Tuning a minibinder against a plant Rho-GAP domain

The target is the Rho-GAP domain of Rho GTPase-activating protein 1 from Arabidopsis thaliana.

Target sequence: VSTESMQLSYDSRGNCVPTILLLMQNCLYSQGGLQAEGIFRLTAENSEEEAVREQLNRGFIPERIDVHCLAGLIKAWFRELPTSVLDSLSPEQVMQCQTEEENVELVRLLPPTEAALLDWAINLMADVVQYEHLNKMNSRNIAMVFAPNMTQMDDPLTALMYAVQVMNFLKTLIEKTLRER

Starting binder sequence: SDEELRKEVRRAVEEVFRKYGGTPPEMFERIVDVIVMLLNQNPELIPDLDFFIEHDLKPIFFG

A model of the two together, with the target as the first chain:
Amino acid sequence: VSTESMQLSYDSRGNCVPTILLLMQNCLYSQGGLQAEGIFRLTAENSEEEAVREQLNRGFIPERIDVHCLAGLIKAWFRELPTSVLDSLSPEQVMQCQTEEENVELVRLLPPTEAALLDWAINLMADVVQYEHLNKMNSRNIAMVFAPNMTQMDDPLTALMYAVQVMNFLKTLIEKTLRER
Amino acid sequence: SDEELRKEVRRAVEEVFRKYGGTPPEMFERIVDVIVMLLNQNPELIPDLDFFIEHDLKPIFFG
């Protein structure tokens, strides 16, 4: 797990990210996951997620994977990183940003690896939002379910306050991405 | 109203901790304050606040 990034690939935007993320994304998309109601918000059976995780860890890709299971595994991948995507930024820096311009500047402070992961995730979330009329997930909904998986805090109140700000940060970037498409 | 919303948020947070075996944290009222602030900034979540608190925020409280 600590070396889940030993094999990297390029996504369609040029982001160099772990191949496993692109694999899960492709499976999700090909099975109609972007059109599934509540995608990323609803959960699959715990036993199914564990079984698929074990198969993927062995390098085996099941022919059919529950789209809610894939979504949960993608979120878990970010949650289980030893250092969360946004950990290189201080909570103060994140909490002080209020405008789109400030949030964009914050992204520029990320190291290349984290920036690539964030861009990949933002575009995945934007793809989900483009199918909102079918999946019922708007930009806030998807940002909300991802935000807790991109930060680690010890204190419950601090964790909540920070997750709220991260949600707003993600929402802003998703909406900017959609506007520019 | 804000007082009505706060009452509903408090109820929902208490229910989550009751369902999942937790004792409300020492900072319970501050947690309620932050959630009310969030809902005021995102009012479309208010009709579904029980779902929002139980499913979207639960990971923050319990991991």

Every structure and change in binding here is computed rather than measured, reflecting how a structure prediction model judges each variant's interface.

Round 1. Does F52->A, in the binder's third helix, make it a better binder? Prediction: no, a worse one. The phenylalanine ring rests against the target's M144, and with alanine the model cannot place the binder with confidence. A methyl group probably leaves too much of that greasy contact unfilled. The starting design remains the incumbent, our best so far.

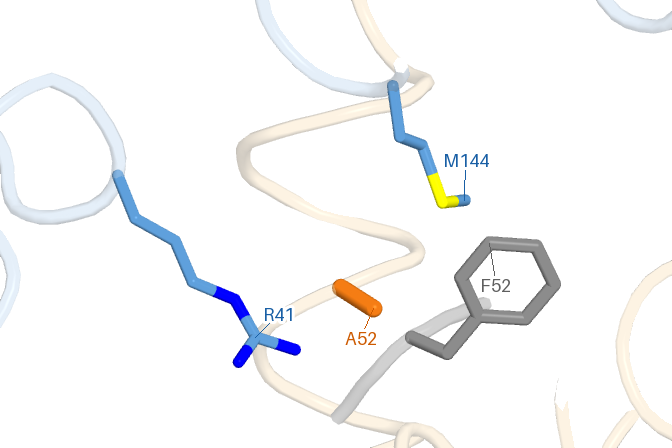
F52->A near R41 and M144, with the old side chain in gray, the new one in orange and the target's residues in blue. Each close-up shows one of several predicted models, with close polar atoms joined by dashes; the text goes by what most predictions agree on, which may be fewer bonds.

Round 2. Is binding stronger or weaker with I31->R, in the second helix? Prediction: weaker. Isoleucine lies against the target's L160, while the arginine variant finds no reliable binding position. The likely trouble is a long, charged side chain facing a nonpolar surface. The swap is dropped.

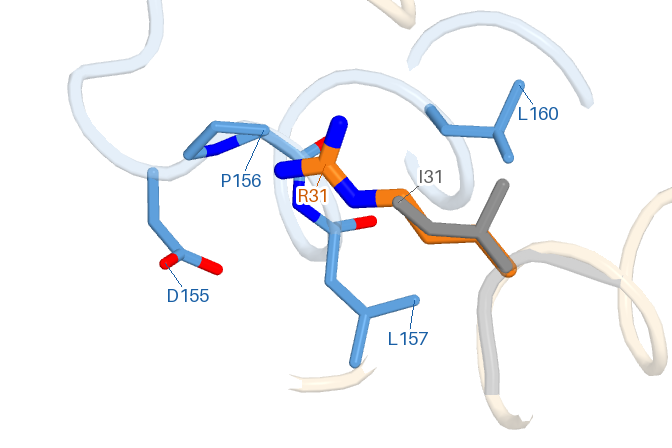
I31->R laid onto the earlier design's pose, beside target residues D155, P156, L157 and L160.

Round 3. Does N42->Y, in the loop between the second and third helices, help or hurt? Prediction: it helps a great deal. Asparagine hydrogen-bonds to the target's R140. Tyrosine still leans on R140 but hydrogen-bonds to the target's N168, so its longer reach may be useful. Elsewhere, binder residues P25, I31 and F61 meet the target's P156, while F52 and L57 lose their contacts with the target's M144 and L160. This variant becomes the incumbent.

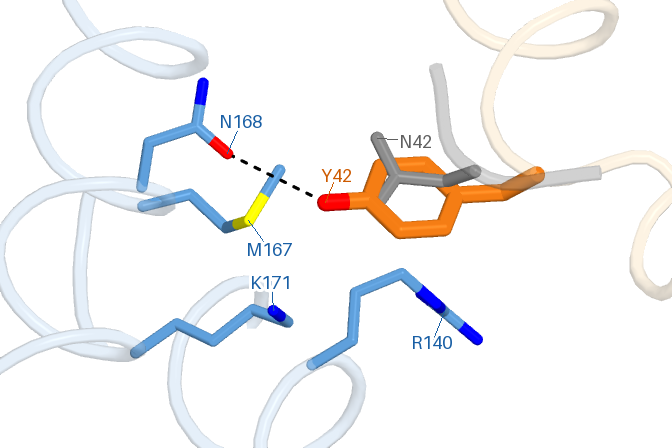
N42->Y among target residues R140, M167, N168 and K171.

Round 4. Does D56->T, in the third helix, improve the binder? Prediction: yes, it does. Aspartate forms a salt bridge with the target's R41 and touches its M144. With threonine the binder shifts, and position 56 sits against the target's L160. Binder residues M27, V34 and M37 pick up the target's P156, L157 and M161, though Y42 leaves the target's R140. A small, uncharged side chain seems to permit a fit worth more than the salt bridge. T56 joins Y42 in the incumbent.

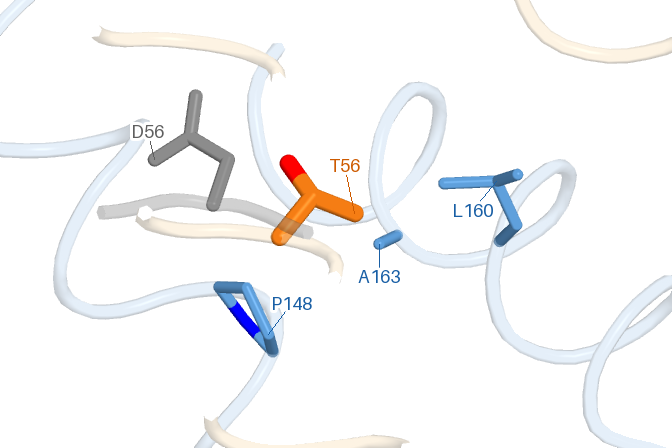
D56->T with the old binder laid onto the new pose, near target residues P148, L160 and A163.

Round 5. Pick the word for binding after L38->I, in the second helix: stronger or weaker? Prediction: neither, about equal. Both side chains nestle against the target's L160, M161 and V164. They share a size and a greasy character, and the different branching appears to matter little. The incumbent keeps L38.

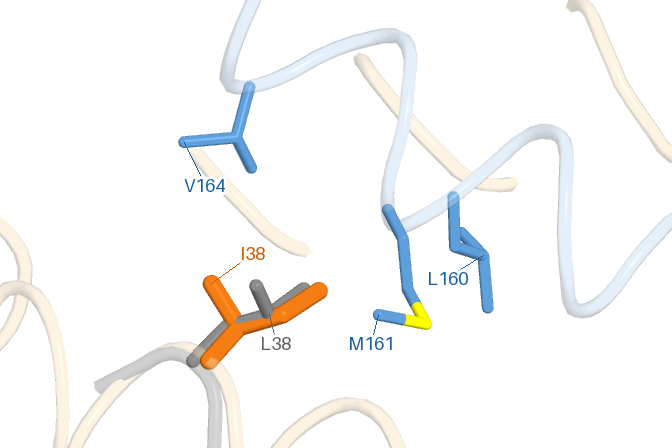
L38->I beside target residues L160, M161 and V164.

Round 6. Do R30->K, L45->F, F51->Y and I60->A together help or hurt? Prediction: they hurt badly. In the second helix, K30 keeps arginine's contact with the target's L157. In the loop, F45 trades the target's M167 for M144. In the third helix, Y51 loses the target's N141, and A60 reaches only the target's A159, where isoleucine also covered P156 and L160. That lost coverage is a plausible cause, but the blame cannot be pinned on one swap. None is kept.

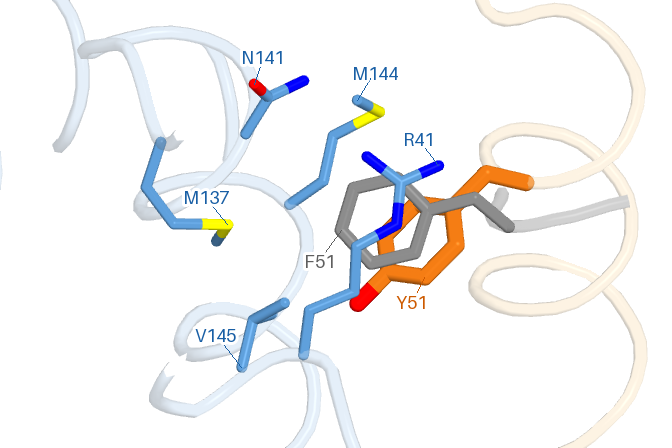
F51->Y with target residues R41, M137, N141, M144 and V145.

Round 7. Does pairing I31->A with L45->Y make a better binder? Prediction: no, a worse one. I31 now rests on the target's L157, which alanine only grazes. Y45 keeps leucine's contacts with the target's R140 and M167, and adds M144 and a hydrogen bond to N168. Either those additions fail to offset the smaller residue at 31, or the ring has a cost of its own. The incumbent stands.

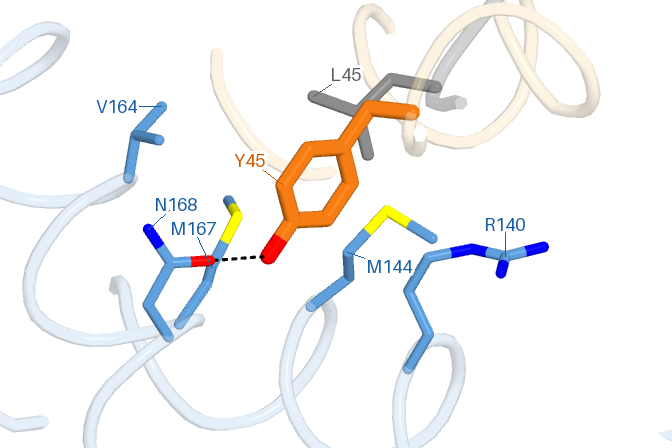
L45->Y among target residues R140, M144, V164, M167 and N168.

Round 8. Is binding stronger or weaker with L38->M, E44->D, F51->V and L57->A? Prediction: weaker. Position 38 and the third helix's position 57 both let go of the target's L160. V51 still touches the target's R41 and M144 but misses N141 and V145. In the loop, D44 makes a backbone hydrogen bond to the target's R140, which glutamate hardly reached. Thinner nonpolar packing overall may explain the decline, and all four swaps are set aside.

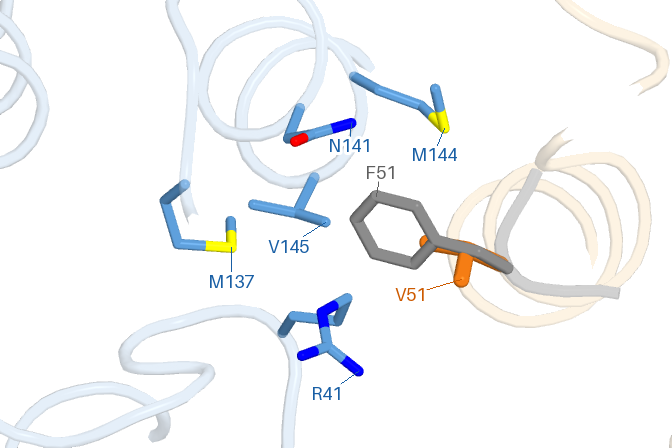
F51->V facing target residues R41, M137, N141, M144 and V145.

Round 9. Does F61->R, near the end of the third helix, help or hurt? Prediction: it hurts severely. Phenylalanine lies against the target's P156, and aromatic rings are good partners for proline. Arginine gives that up and merely brushes the target's D154. The binder's D48 gains a salt bridge with the target's R41, but Y42 loses its hydrogen bond, which in the incumbent goes to the target's Q165. Position 61 seems to need a nonpolar surface, and F61 stays.

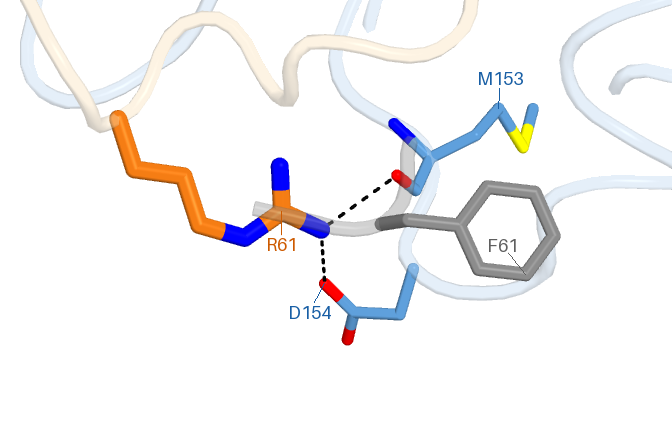
F61->R with the old binder laid onto the new pose, near target residues M153 and D154.

Round 10. Does F51->Y on its own make this a better binder? Prediction: no, a worse one. Both rings touch the target's R41, N141, M144 and V145, and tyrosine adds a hydrogen bond to the backbone of N141. Meanwhile, the binder's L45 slips off the target's R140. A hydroxyl must shed water to enter an interface, and the new bond may not repay that cost. The swap is discarded.

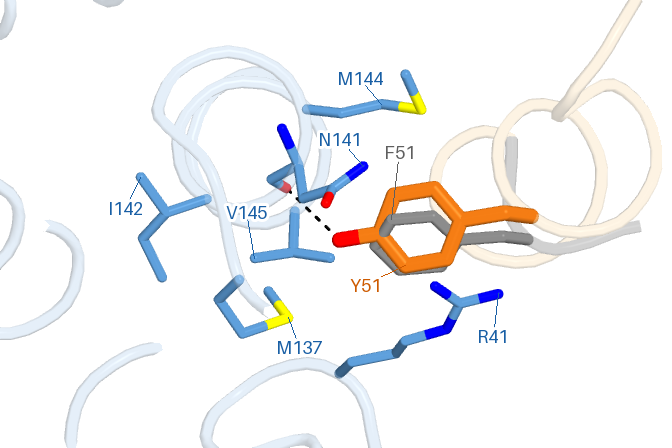
F51->Y surrounded by target residues R41, M137, N141, I142, M144 and V145.

Round 11. Which word fits binding after L45->E: stronger or weaker? Prediction: weaker. Leucine sits against the target's R140 and M167. Glutamate keeps M167 and makes a backbone hydrogen bond to R140, but no salt bridge appears. Binder residues E44 and P47 also gain contact with that arginine. The contacts don't clearly explain the loss, though an unpaired charge beside methionine could contribute. The incumbent keeps L45.

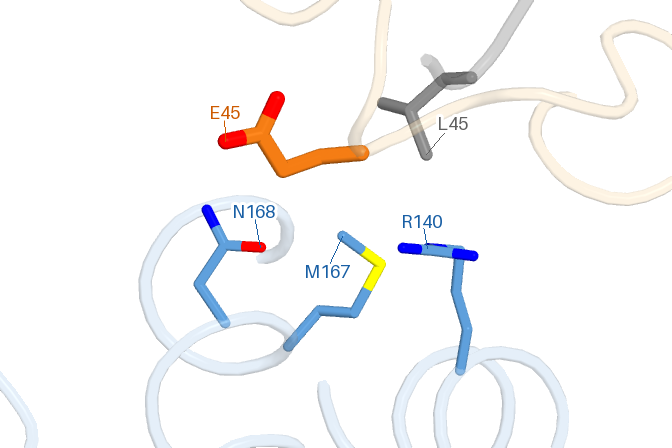
L45->E with the old binder laid onto the new pose, beside target residues R140, M167 and N168.

Round 12. Does the combination of M27->L, L38->R, Y42->W and I60->V help or hurt? Prediction: it hurts a lot. In the second helix, M27 covers the target's P156 and L157, whereas leucine only skims P156. R38 hydrogen-bonds to the target's Q165 and M161 backbone but leaves L160. W42 touches the target's N168 and gives up the bond to Q165. V60 holds the target's P156 while losing A159 and L160. The retreat from this nonpolar patch is a likely cause, although no swap is isolated. The incumbent is unchanged.

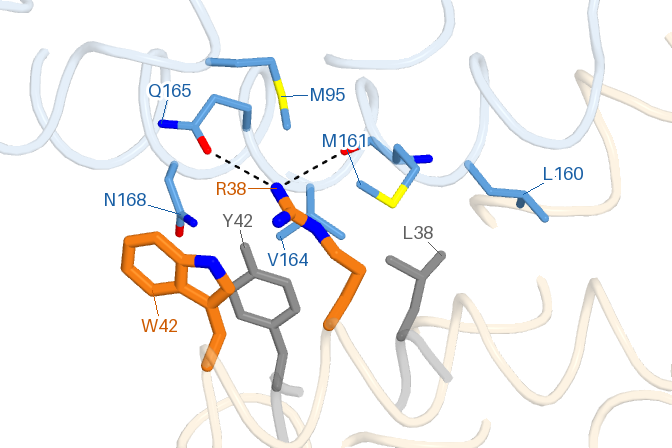
L38->R and Y42->W with target residues including L160, M161, V164, Q165 and N168.

Round 13. Does Y42->F give a better binder? Prediction: no, it's about the same. Removing the hydroxyl removes the hydrogen bond to the target's Q165, while the ring stays against its V164. This suggests that, in the current pose, the ring does most of tyrosine's work. Y42 is retained.

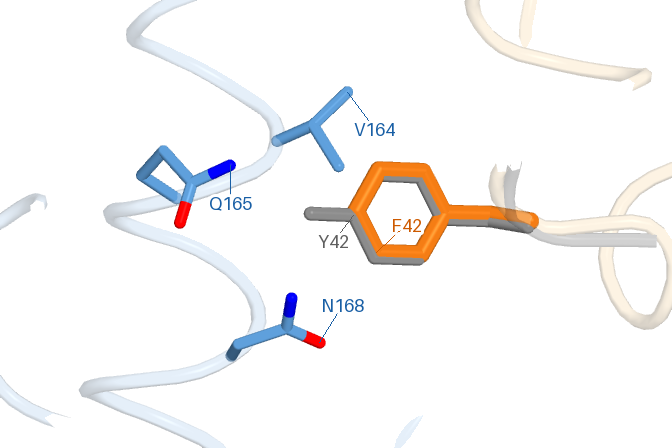
Y42->F next to target residues V164, Q165 and N168.

Round 14. Stronger or weaker: how is binding with F52->V and F61->I? Prediction: weaker. F52 spans the target's M144 and V164, but valine reaches only M144. I61 keeps the ring's contact with the target's P156, and D48 gains a salt bridge to the target's R41. Both swaps replace a broad ring with a smaller, branched group, so being greasy may not be enough at one or both sites. Neither is carried forward.

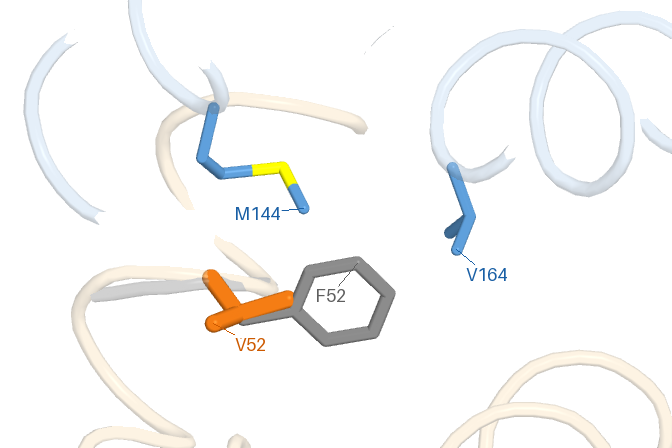
F52->V beside target residues M144 and V164.

Round 15. Do L49->M and P59->V, both in the third helix, help or hurt? Prediction: they help. Position 49 has no lasting contact with the target either way. V59 keeps proline's contact with the target's P148 and adds R79, and it restores the backbone NH that proline denies a helix. The binder's H55 gains the target's P148 and a hydrogen bond to its V145 backbone, while D48 pairs with the target's R41. Some contacts are lost, including L45's with the target's R140. Valine has the more visible role, but the swaps are tested together, and both enter the incumbent.

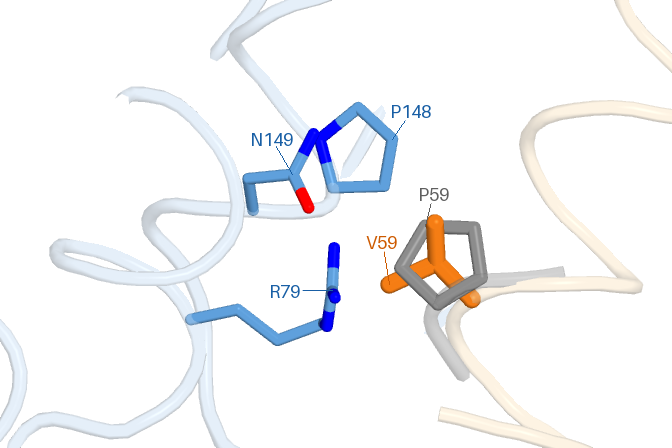
P59->V near target residues R79, P148 and N149.

Round 16. Do S1->G, G22->S, T23->V and F51->M make a better binder? Prediction: yes, they do. The first three lie in loop regions, with no consistent target contact before or after. M51 keeps the ring's contacts with the target's R41, M144 and V145 and adds N141. The binder's D48 moves its salt bridge from the target's R41 to R140, also hydrogen-bonding to N141 and touching M144. Flexible methionine may fit this partly polar spot better than a rigid ring, though the loop swaps could contribute too. All four are kept.

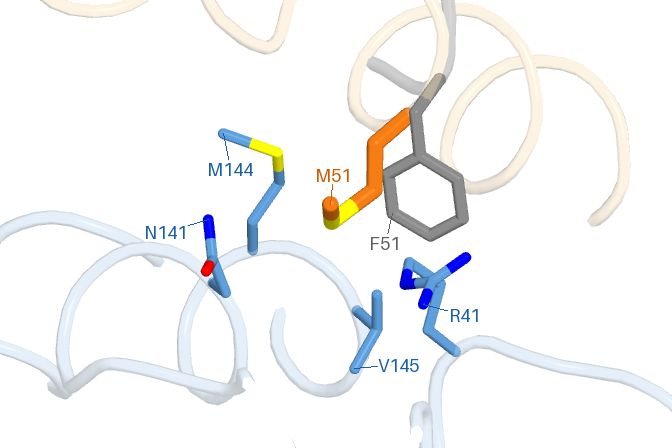
F51->M among target residues R41, N141, M144 and V145.

Round 17. Is binding stronger or weaker with R30->I, I35->Y, F52->M and L57->A? Prediction: much weaker. In the incumbent, R30 lies on the target's L157, I35 and L57 meet the target's L160 from the second and third helices, and F52 covers the target's M144 and V164. The variant has no dependable placement, so its contacts can't be read. Crowding at 35 and a gap at 57 are possible causes. The swaps are rejected.

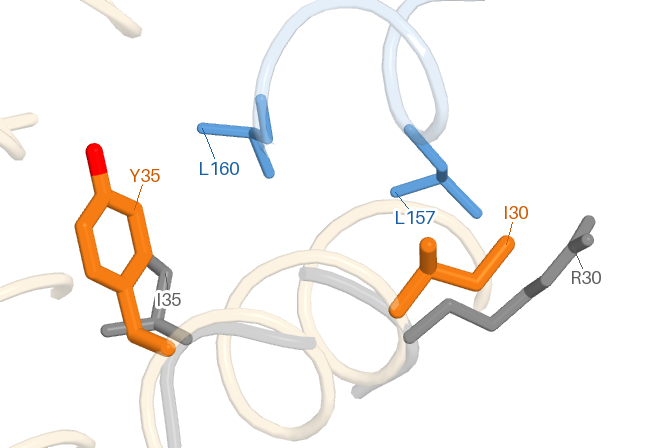
R30->I and I35->Y laid onto the earlier design's pose, beside target residues L157 and L160.

The best design overall is the incumbent from round 16, carrying S1->G, G22->S, T23->V, N42->Y, L49->M, F51->M, D56->T and P59->V. Its interface is modelled with confidence, and it is predicted to bind far better than the starting design.

Final binder sequence: GDEELRKEVRRAVEEVFRKYGSVPPEMFERIVDVIVMLLNQYPELIPDMDMFIEHTLKVIFFG

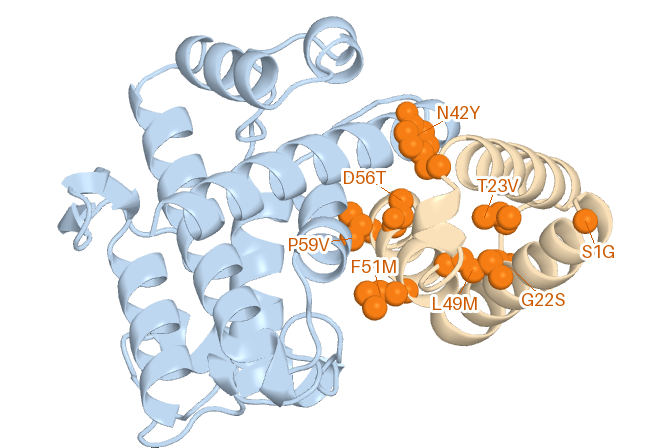
The whole final complex, with the target in pale blue, the binder in pale orange and the side chains that differ from the start as orange spheres.

So what does this target want? The predictions favor broad nonpolar coverage of its P156, L157, L160, M161 and V164. The binder supplies this through M27, V34, I35, M37 and L38 in the second helix and F52, L57, I60 and F61 in the third. Leucine and isoleucine do about equally well at 38, while the favored designs keep isoleucine at 31 and 60 and phenylalanine at 52 and 61.

Around that patch, the predictions favor an aromatic ring at binder position 42, with or without a hydroxyl, leucine at 45, and threonine over aspartate at 56. Methionine at 51, facing the target's M144 and V145, and valine at 59, facing its R79 and P148, both belong to improved combinations, although neither is tested alone. The binder's D48 offers a charged partner to the target's R140.

The predictions argue against arginine at binder positions 31 and 61, glutamate at 45, tyrosine at 51, and combinations that shrink the large nonpolar side chains. An extra hydrogen bond or salt bridge is no guarantee of better predicted binding here, so preserve the close nonpolar fit first.